Biochemist: What surface of the target, an asparaginase from a Betaproteobacteria bacterium, does this 64-residue minibinder cover?

Structural biologist: Mostly loops, with some strand and helix, where hydrophobic patches lie among charged side chains. Every structure and binding outcome here comes from computation, not measurement.

Biochemist: The target sequence is: MTSHEPLVFISCGGTIEKIYLPSSGTLGFDHSRVEKWLTSARLAPPWRCETLMLIDSLEMTAAHREALAARIAELPERHIIVLHGTDTMTESAQTLMLRRKADQVIVFTGAMVPAGLENSDAFFNLGLATSGVQLLSPGVYIAMSGRIFAADQAQKNHAEGMFESTKPNGSK

The starting binder, our first incumbent, is: MTREEQRLYDRVIIAFLGHPPKTPEEARRALRAGRRALRLGLVPNTPNFREAYRKILRVARGEA

Predicted starting complex, target first:
């Protein structure tokens, strides 16, 4: 029996959805590919995806984070995965800690390398988030770097190219 | 990360992981970008990064 609680994937952009733009030699956005990725992933639970915005998280304003929070508050699904840029992911996640419905499990994820490039971390992280959202208690989390963090206990380490706990390493 | 640092990061990711340079001049620019990104702490100095750097260095030297 595969009667699983439905999942919703909310896309906000970030490096995970960027593509190489040959005309400019840069990374940028054209349209979301999340539906294609999820179709290929052969997910057993019912799922849907929705593109809310395609933006670099460094460009996000308070209004963008409020739009995300407002949209999530309207969702009927309790299992919510948010695809988001990594640089300000913790800011959006902490906003959601204040705004989520009590029964919602919200897992943020993204990528250091675009999904379309070789050696991307995108699909690994998406799989981590998809599993985590179904197993975690209500709350807001970040699924990156092979770990799942509470939203207020993670930071991005640019030099290491990964997320890490804000707690001292010796606390492990 | 600033907007300028993000552009540098993206340029390095493109050159090192997706679309490597094909001419010596392009390779030299990519190597300078990679070294600057390392100095600024924007990318990790992993074995994969060092391997990509060596490949680009060969192009810069005309050995590709």
């Amino acid at each position: 029996m595969t009667s699983h609680e439905p999942l919703v994937f909310i896309s906000c952009g970030g490096t995970i959805e960027k593509i190489y733009l040959p005309s400019s030699g840069t990374l940028g956005f054209d349209h979301s590919r999340v539906e294609k990725w999820l179709t290929s992933a052969r997910l057993a639970p019912p799922w849907r995806c929705e593109t809310l915005m395609l933006i670099d998280s460094l460009e996000m304003t308070a209004a963008h984070r409020e739009a995300l929070a407002a949209r999530i508050a309207e969702l009927p699904e309790r299992h919510i995965i948010v695809l988001h840029g990594t640089d300000t992911m913790t800011e959006s996640a902490q906003t959601l800690m204040l705004r989520r419905k009590a029964d919602q499990v919200i897992v943020f994820t993204g990528a250091m390398v675009p999904a379309g490039l070789e050696n991307s971390d995108a699909f690994f992280n998406l799989g981590l988030a998809t599993s985590g959202v179904q197993l975690l208690s209500p709350g807001v989390y970040i699924a990156m770097s092979g770990r799942i963090f509470a939203a207020d206990q993670a930071q991005k380490n640019h030099a290491e190219g990964m997320f890490e706990s804000t707690k001292p390493n010796g606390s492990k | 990360m600033t907007r300028e640092e993000q552009r540098l990061y993206d340029r390095v990711i493109i050159a090192f992981l997706g679309h490597p340079p094909k001419t010596p001049e392009e390779a030299r620019r990519a190597l300078r970008a990679g070294r600057r990104a390392l100095r600024l702490g924007l990318v990790p100095n992993t074995p994969n990064f060092r391997e990509a750097y060596r490949k680009i260095l060969r192009v810069a030297r005309g050995e590709a």

Each mutant is built on the incumbent, the best design so far, and compared with it. What would you expect from alanine in place of Leu17 and serine in place of Pro44? These binder loop residues pack against the target's Val113 and its Glu160 and Gly161, respectively.

Structural biologist: Much weaker predicted binding, with no reliable placement on the target. Alanine offers less hydrophobic surface and serine loosens the backbone, so either could be responsible.

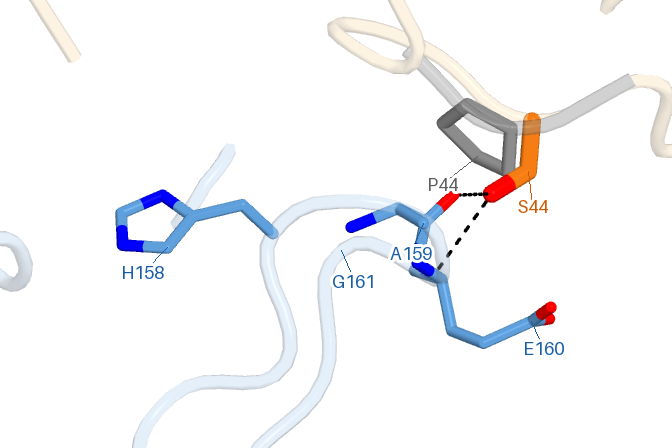
Serine in place of Pro44 near target Glu160 and Gly161, with the old side chain gray, the new one orange and target residues blue. These views use one predicted model apiece and draw its polar contacts as dashes; the discussion ignores those that don't recur across predictions.

Biochemist: Does the binder do better with methionine in place of His19, a loop residue resting on target Tyr20?

Structural biologist: No, far worse in the prediction, and the binding mode becomes uncertain. A flexible chain may be a poor substitute for a flat, polar ring against tyrosine.

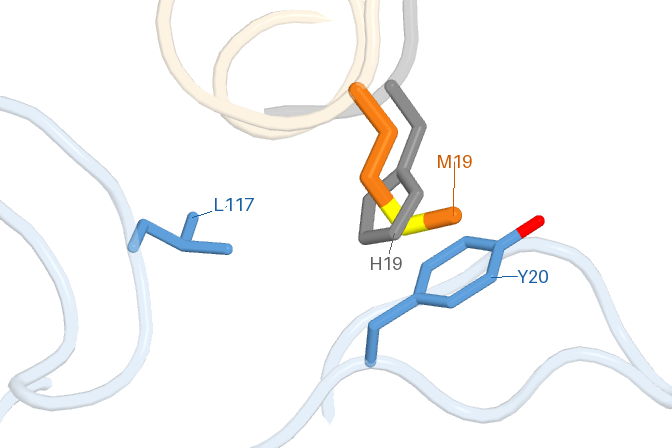
Methionine in place of His19, with target Tyr20 and Leu117.

Biochemist: In the binder's first helix, Tyr9 hydrogen-bonds to the backbone of target Met112, and Ile14 packs against target Tyr20, Thr26 and Leu27. Do tryptophan in place of Tyr9 and phenylalanine in place of Ile14 reduce affinity?

Structural biologist: Yes, predicted affinity falls sharply, and no dependable complex emerges. Tryptophan lacks the hydroxyl and phenylalanine may crowd its patch, but their effects can't be separated.

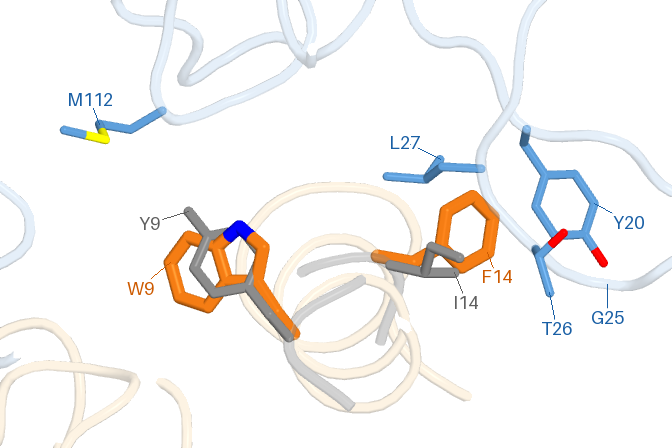
Tryptophan in place of Tyr9 and phenylalanine in place of Ile14, with target Tyr20, Thr26, Leu27 and Met112.

Biochemist: Arg3, in that helix, packs against target Glu59 and forms a salt bridge with it, while Leu17 touches target Val113. Is complex formation favoured by lysine in place of Arg3 plus tryptophan in place of Leu17?

Structural biologist: Strongly disfavoured, by computation, with no trustworthy pose. Lysine keeps the charge but has less reach, and tryptophan may be too bulky for the site.

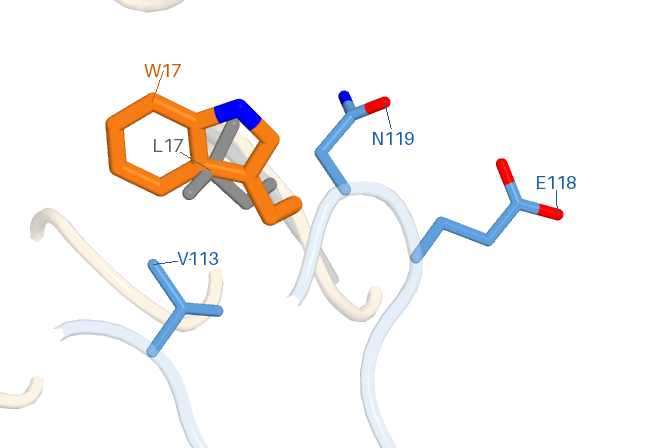
Tryptophan in place of Leu17, with target Val113, Glu118 and Asn119.

Biochemist: Gln6, also in the first helix, lies against target Leu58, and Ile14 against target Tyr20, Thr26 and Leu27. Is arginine in place of Gln6 with tyrosine in place of Ile14 an upgrade?

Structural biologist: No, a large predicted downgrade, without a convincing docked arrangement. Both failing mutants at position 14 put a ring there, which hints at crowding, though each has a second mutation.

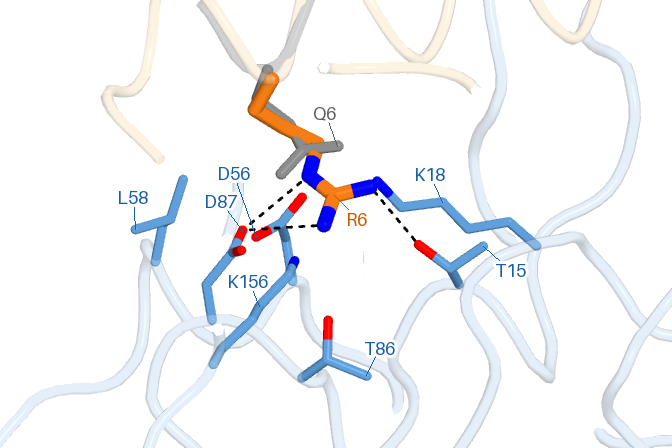
Arginine in place of Gln6, with target Thr15, Leu58 and Asp87.

Biochemist: In a binder loop, Gly41 makes a backbone-to-backbone hydrogen bond with target Ala159, and Val43 grazes target His158 and Ala159. Your call on leucine in place of Gly41 with serine in place of Val43?

Structural biologist: Cut; predicted binding is far worse and the pose unresolved. Glycine may permit a backbone shape that leucine resists, though serine could contribute.

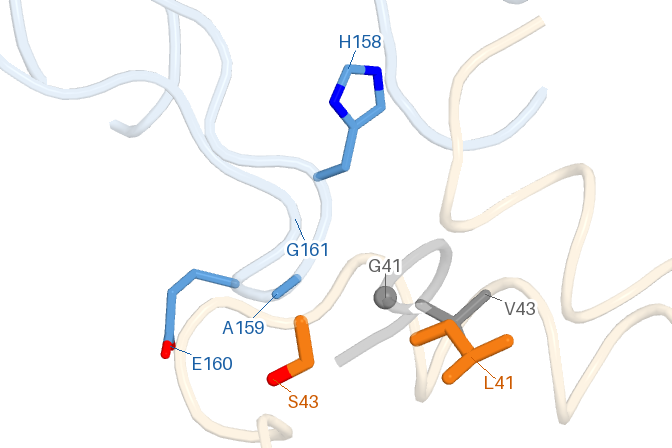
Leucine in place of Gly41 and serine in place of Val43, laid onto the earlier design's pose beside target His158 and Ala159.

Biochemist: What would you expect from leucine in place of Pro44 alone, where the proline meets target Glu160 and Gly161?

Structural biologist: Expect much weaker binding; the model finds no secure placement. Since leucine is also hydrophobic, proline's compact shape or rigidity probably matters.

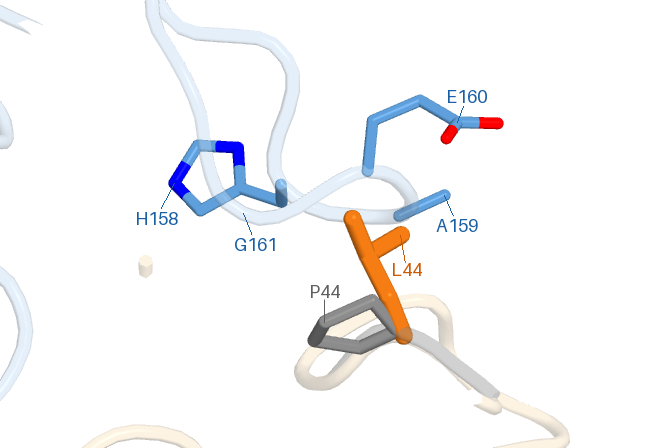
Leucine in place of Pro44, laid onto the earlier design's pose beside target Glu160 and Gly161.

Biochemist: Is binding better with arginine in place of Gln6 and arginine in place of Lys55? Gln6 touches target Leu58; Lys55, in the binder's third helix, has no lasting target contact.

Structural biologist: Yes, predicted binding is better, and this becomes the incumbent. Arg6 keeps Leu58, hydrogen-bonds to target Thr15 and forms a salt bridge with target Asp87, despite the positive target Lys18 and Lys156 nearby. Arg55 stays out of contact, so Arg6 is the likelier cause, which also casts suspicion on the earlier tyrosine at 14.

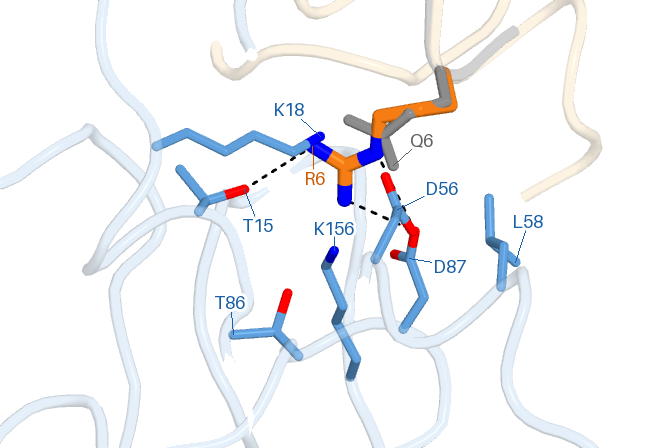
Arginine in place of Gln6, with target Thr15, Lys18, Leu58, Asp87 and Lys156.

Biochemist: Do asparagine in place of Met1 and asparagine in place of Arg6 reduce affinity? The binder's terminal Met1 lies on target His158, and Arg6 engages target Thr15, Leu58 and Asp87.

Structural biologist: Yes, computed affinity drops greatly. Asn1 keeps the His158 packing and adds a hydrogen bond to it. Asn6 hydrogen-bonds to Asp87 but loses Thr15, Leu58 and the salt bridge, plausibly the greater change.

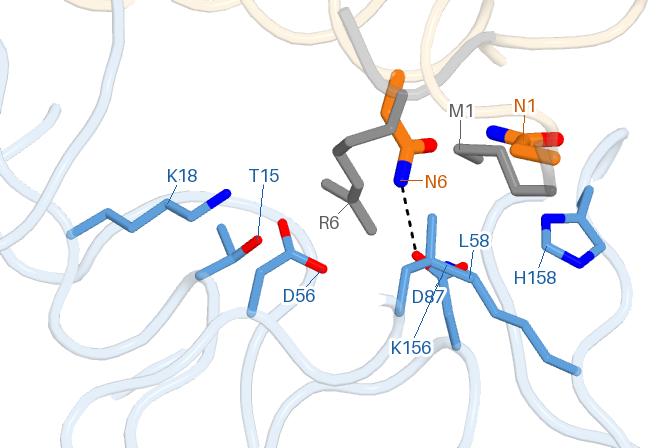
Asparagine in place of both Met1 and Arg6, with target Thr15, Leu58, Asp87 and His158.

Biochemist: Is the complex favoured by valine in place of Arg6 and valine in place of Ile14? That alters the partners of target Thr15, Leu58 and Asp87, and of target Tyr20, Thr26 and Leu27.

Structural biologist: Heavily disfavoured in the model. Val14 retains its neighbours, while Val6 keeps only Leu58. Lost polar bonds may explain it, though valine also suits helices poorly.

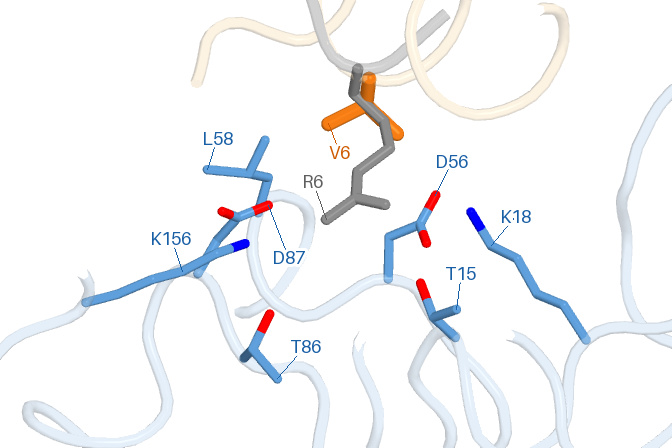
Valine in place of Arg6, with target Thr15, Leu58 and Asp87.

Biochemist: His19 rests on target Tyr20, and the binder's loop residue Leu42 just brushes target His158. Is tyrosine in place of His19 with tryptophan in place of Leu42 an upgrade?

Structural biologist: No, a predicted downgrade, though less severe. Tyr19 keeps Tyr20 and reaches target Leu117, while Trp42 only skims His158 and Ala159. Gly41 loses its bond to target Ala159, and Pro44 its packing on target Glu160, so the tryptophan may displace that loop.

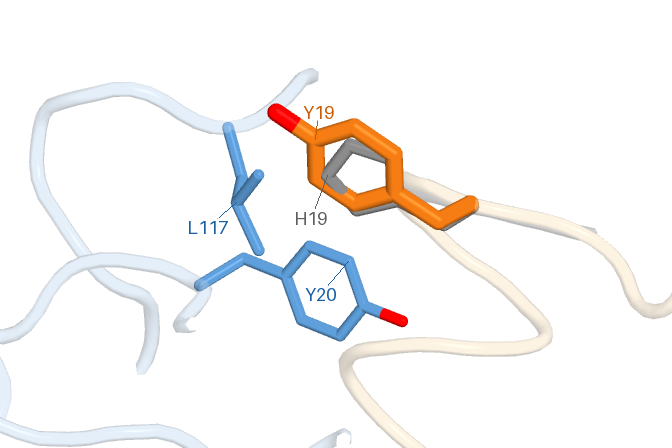
Tyrosine in place of His19, with target Tyr20 and Leu117.

Biochemist: Keep or cut glutamine in place of Met1 with glutamate in place of Pro44? The old residues touch the target at His158 and at Glu160 and Gly161, respectively.

Structural biologist: Cut; modelled binding is far worse, with no credible pose. Glutamate would bring like charge near Glu160, but neutral replacements also fare badly, so losing proline may be enough.

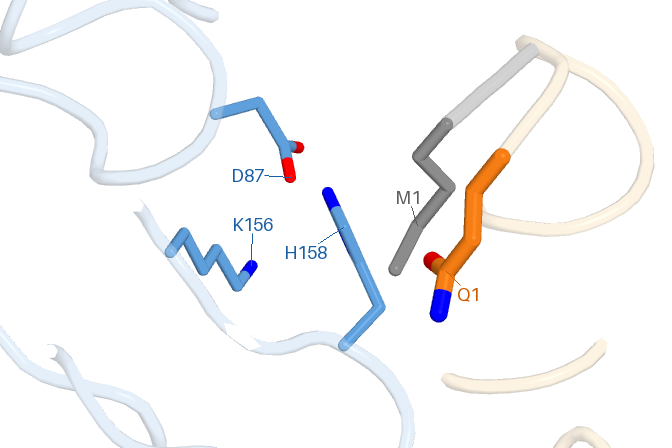
Glutamine in place of Met1, with target Asp87, Lys156 and His158.

Biochemist: What would you expect from threonine in place of Met1, which touches target His158, and glutamine in place of Arg6, which engages target Thr15, Leu58 and Asp87?

Structural biologist: Expect much weaker binding. Thr1 makes only glancing contact with Leu58, Asp87 and His158, and Gln6 retains just Leu58. Both losses could count.

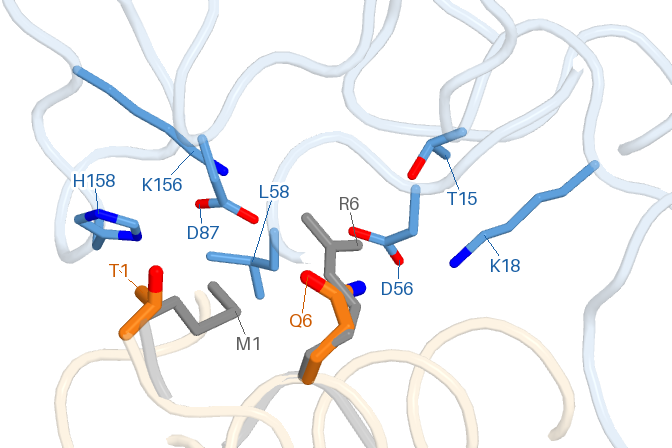
Threonine in place of Met1 and glutamine in place of Arg6, with target Thr15, Leu58, Asp87 and His158.

Biochemist: Is binding better with alanine in place of Arg6 and proline in place of Val43? Arg6 holds those same partners, and Val43 lightly touches target His158 and Ala159.

Structural biologist: No, far worse by prediction, and the placement is unreliable. Alanine cannot make arginine's polar bonds, and proline may distort the loop.

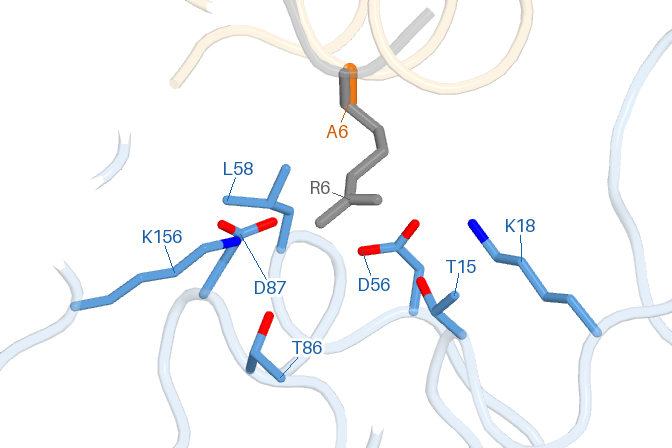
Alanine in place of Arg6, with target Thr15, Leu58 and Asp87.

Biochemist: Do leucine in place of Ile14 and valine in place of Leu42 reduce affinity? Ile14 sits on target Tyr20, Thr26 and Leu27; Leu42 hardly reaches target His158.

Structural biologist: No, predicted affinity rises, making this the incumbent. Both keep the same partners. Elsewhere, the binder's Met1 gains packing on target Asp87, and its Asp10 nears the like-charged target Asp56. These contacts don't clearly explain the gain. Leucine may suit the helix better, but neither mutation is isolated.

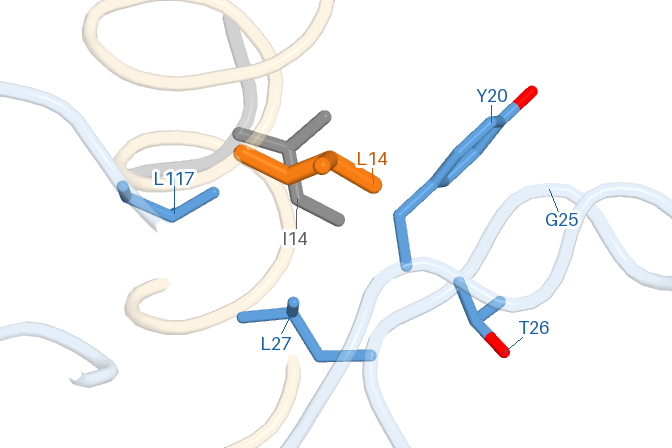
Leucine in place of Ile14, with target Tyr20, Thr26 and Leu27.

Biochemist: In this incumbent, Leu17 packs on target Val113 and makes a backbone-to-backbone hydrogen bond with target Glu118. Is the complex favoured by asparagine in place of Leu17?

Structural biologist: Favoured, the prediction says, and the mutation is carried forward. Asn17 keeps both contacts, packs on target Leu117 and hydrogen-bonds to target Asn119. The binder's Leu14 now reaches Leu117 too. A compact amide probably suits this partly polar loop.

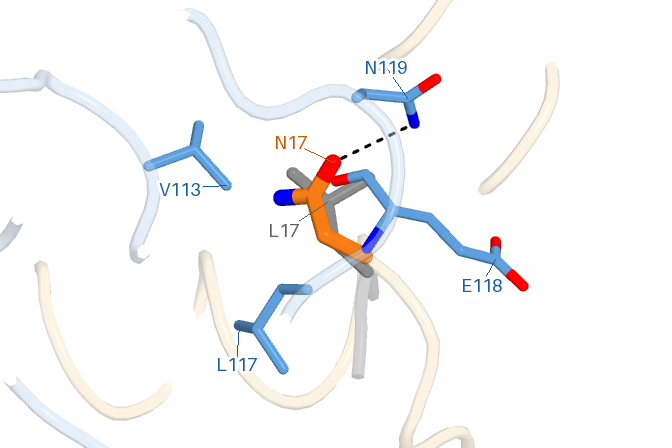
Asparagine in place of Leu17, with target Val113, Leu117, Glu118 and Asn119.

Biochemist: Is glutamine in place of Arg6, on its own, an upgrade? The arginine still engages target Thr15, Leu58 and Asp87.

Structural biologist: No, a predicted downgrade. Gln6 keeps only Leu58, which the binder's Met1 now also touches. This isolates position 6, and suggests arginine's polar bonds outweigh repulsion from the target's nearby lysines.

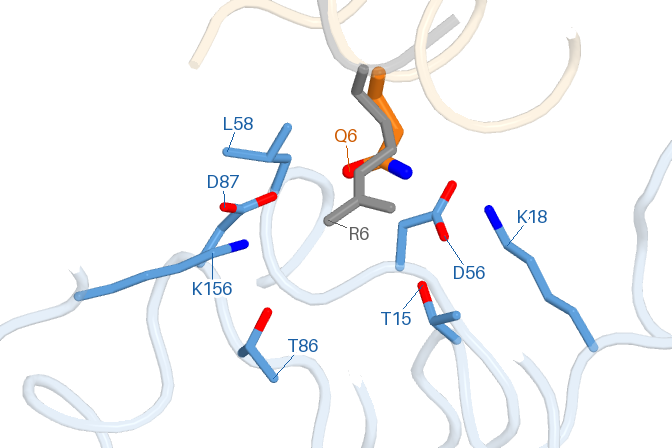
Glutamine in place of Arg6, with target Thr15, Lys18, Leu58, Asp87 and Lys156.

Biochemist: And your call on tyrosine in place of Arg6, facing those same target residues?

Structural biologist: Cut; computed binding is far worse, with no settled pose. A rigid, neutral ring cannot form the salt bridge and may not fit.

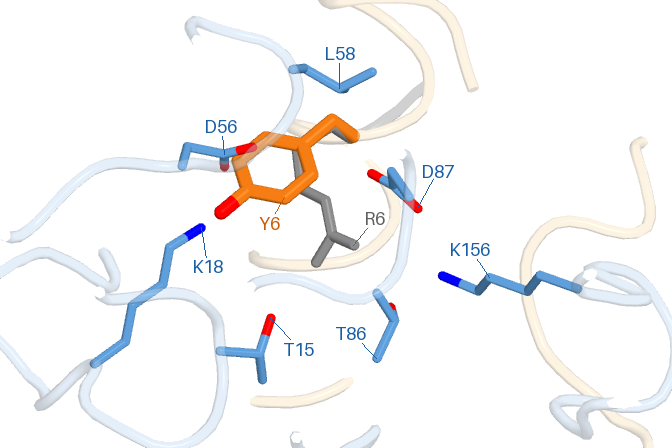
Tyrosine in place of Arg6, laid onto the earlier design's pose beside target Thr15, Leu58 and Asp87.

Biochemist: Which design is best overall?

Structural biologist: The one carrying Arg6, Leu14, Asn17, Val42 and Arg55. Its interface is confidently modelled, and its predicted binding is far better than the starting binder's.

Its sequence is: MTREERRLYDRVILAFNGHPPKTPEEARRALRAGRRALRLGVVPNTPNFREAYRRILRVARGEA

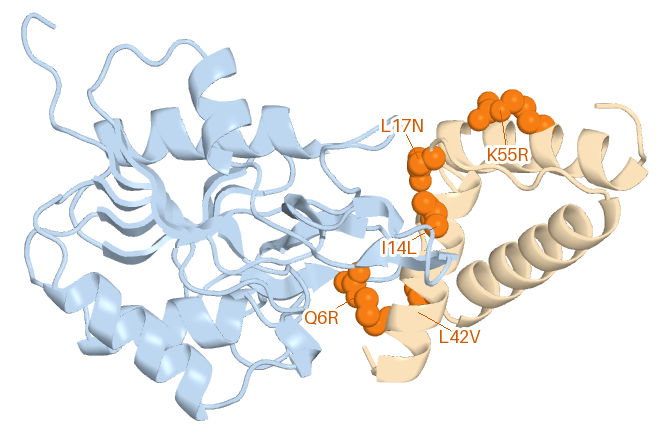
The whole final complex, with the target pale blue, the binder pale orange and side chains that differ from the start as orange spheres.

Biochemist: So what does this target want from a binder?

Structural biologist: The predictions favour a long, positive side chain at binder position 6, reaching target Thr15 and Asp87 while lying on Leu58. At 17 they favour a small amide that bonds to target Asn119. Between these, aliphatic Ile13 packs on target Leu27 and Pro114, and Leu14 on target Tyr20, Thr26, Leu27 and Leu117.

They also favour keeping His19 against target Tyr20 and Pro44 against target Glu160 and Gly161. With less direct evidence, retain Met1 by target His158, the salt bridges from Arg3 and Asp10 to target Glu59 and Lys18, and the bonds from Tyr9 and Gly41 to the target backbone.

Avoid short or neutral residues at 6 and replacing the proline at 44. Be wary of aromatic bulk at 14, 17 and 42, though those warnings rest on paired mutations.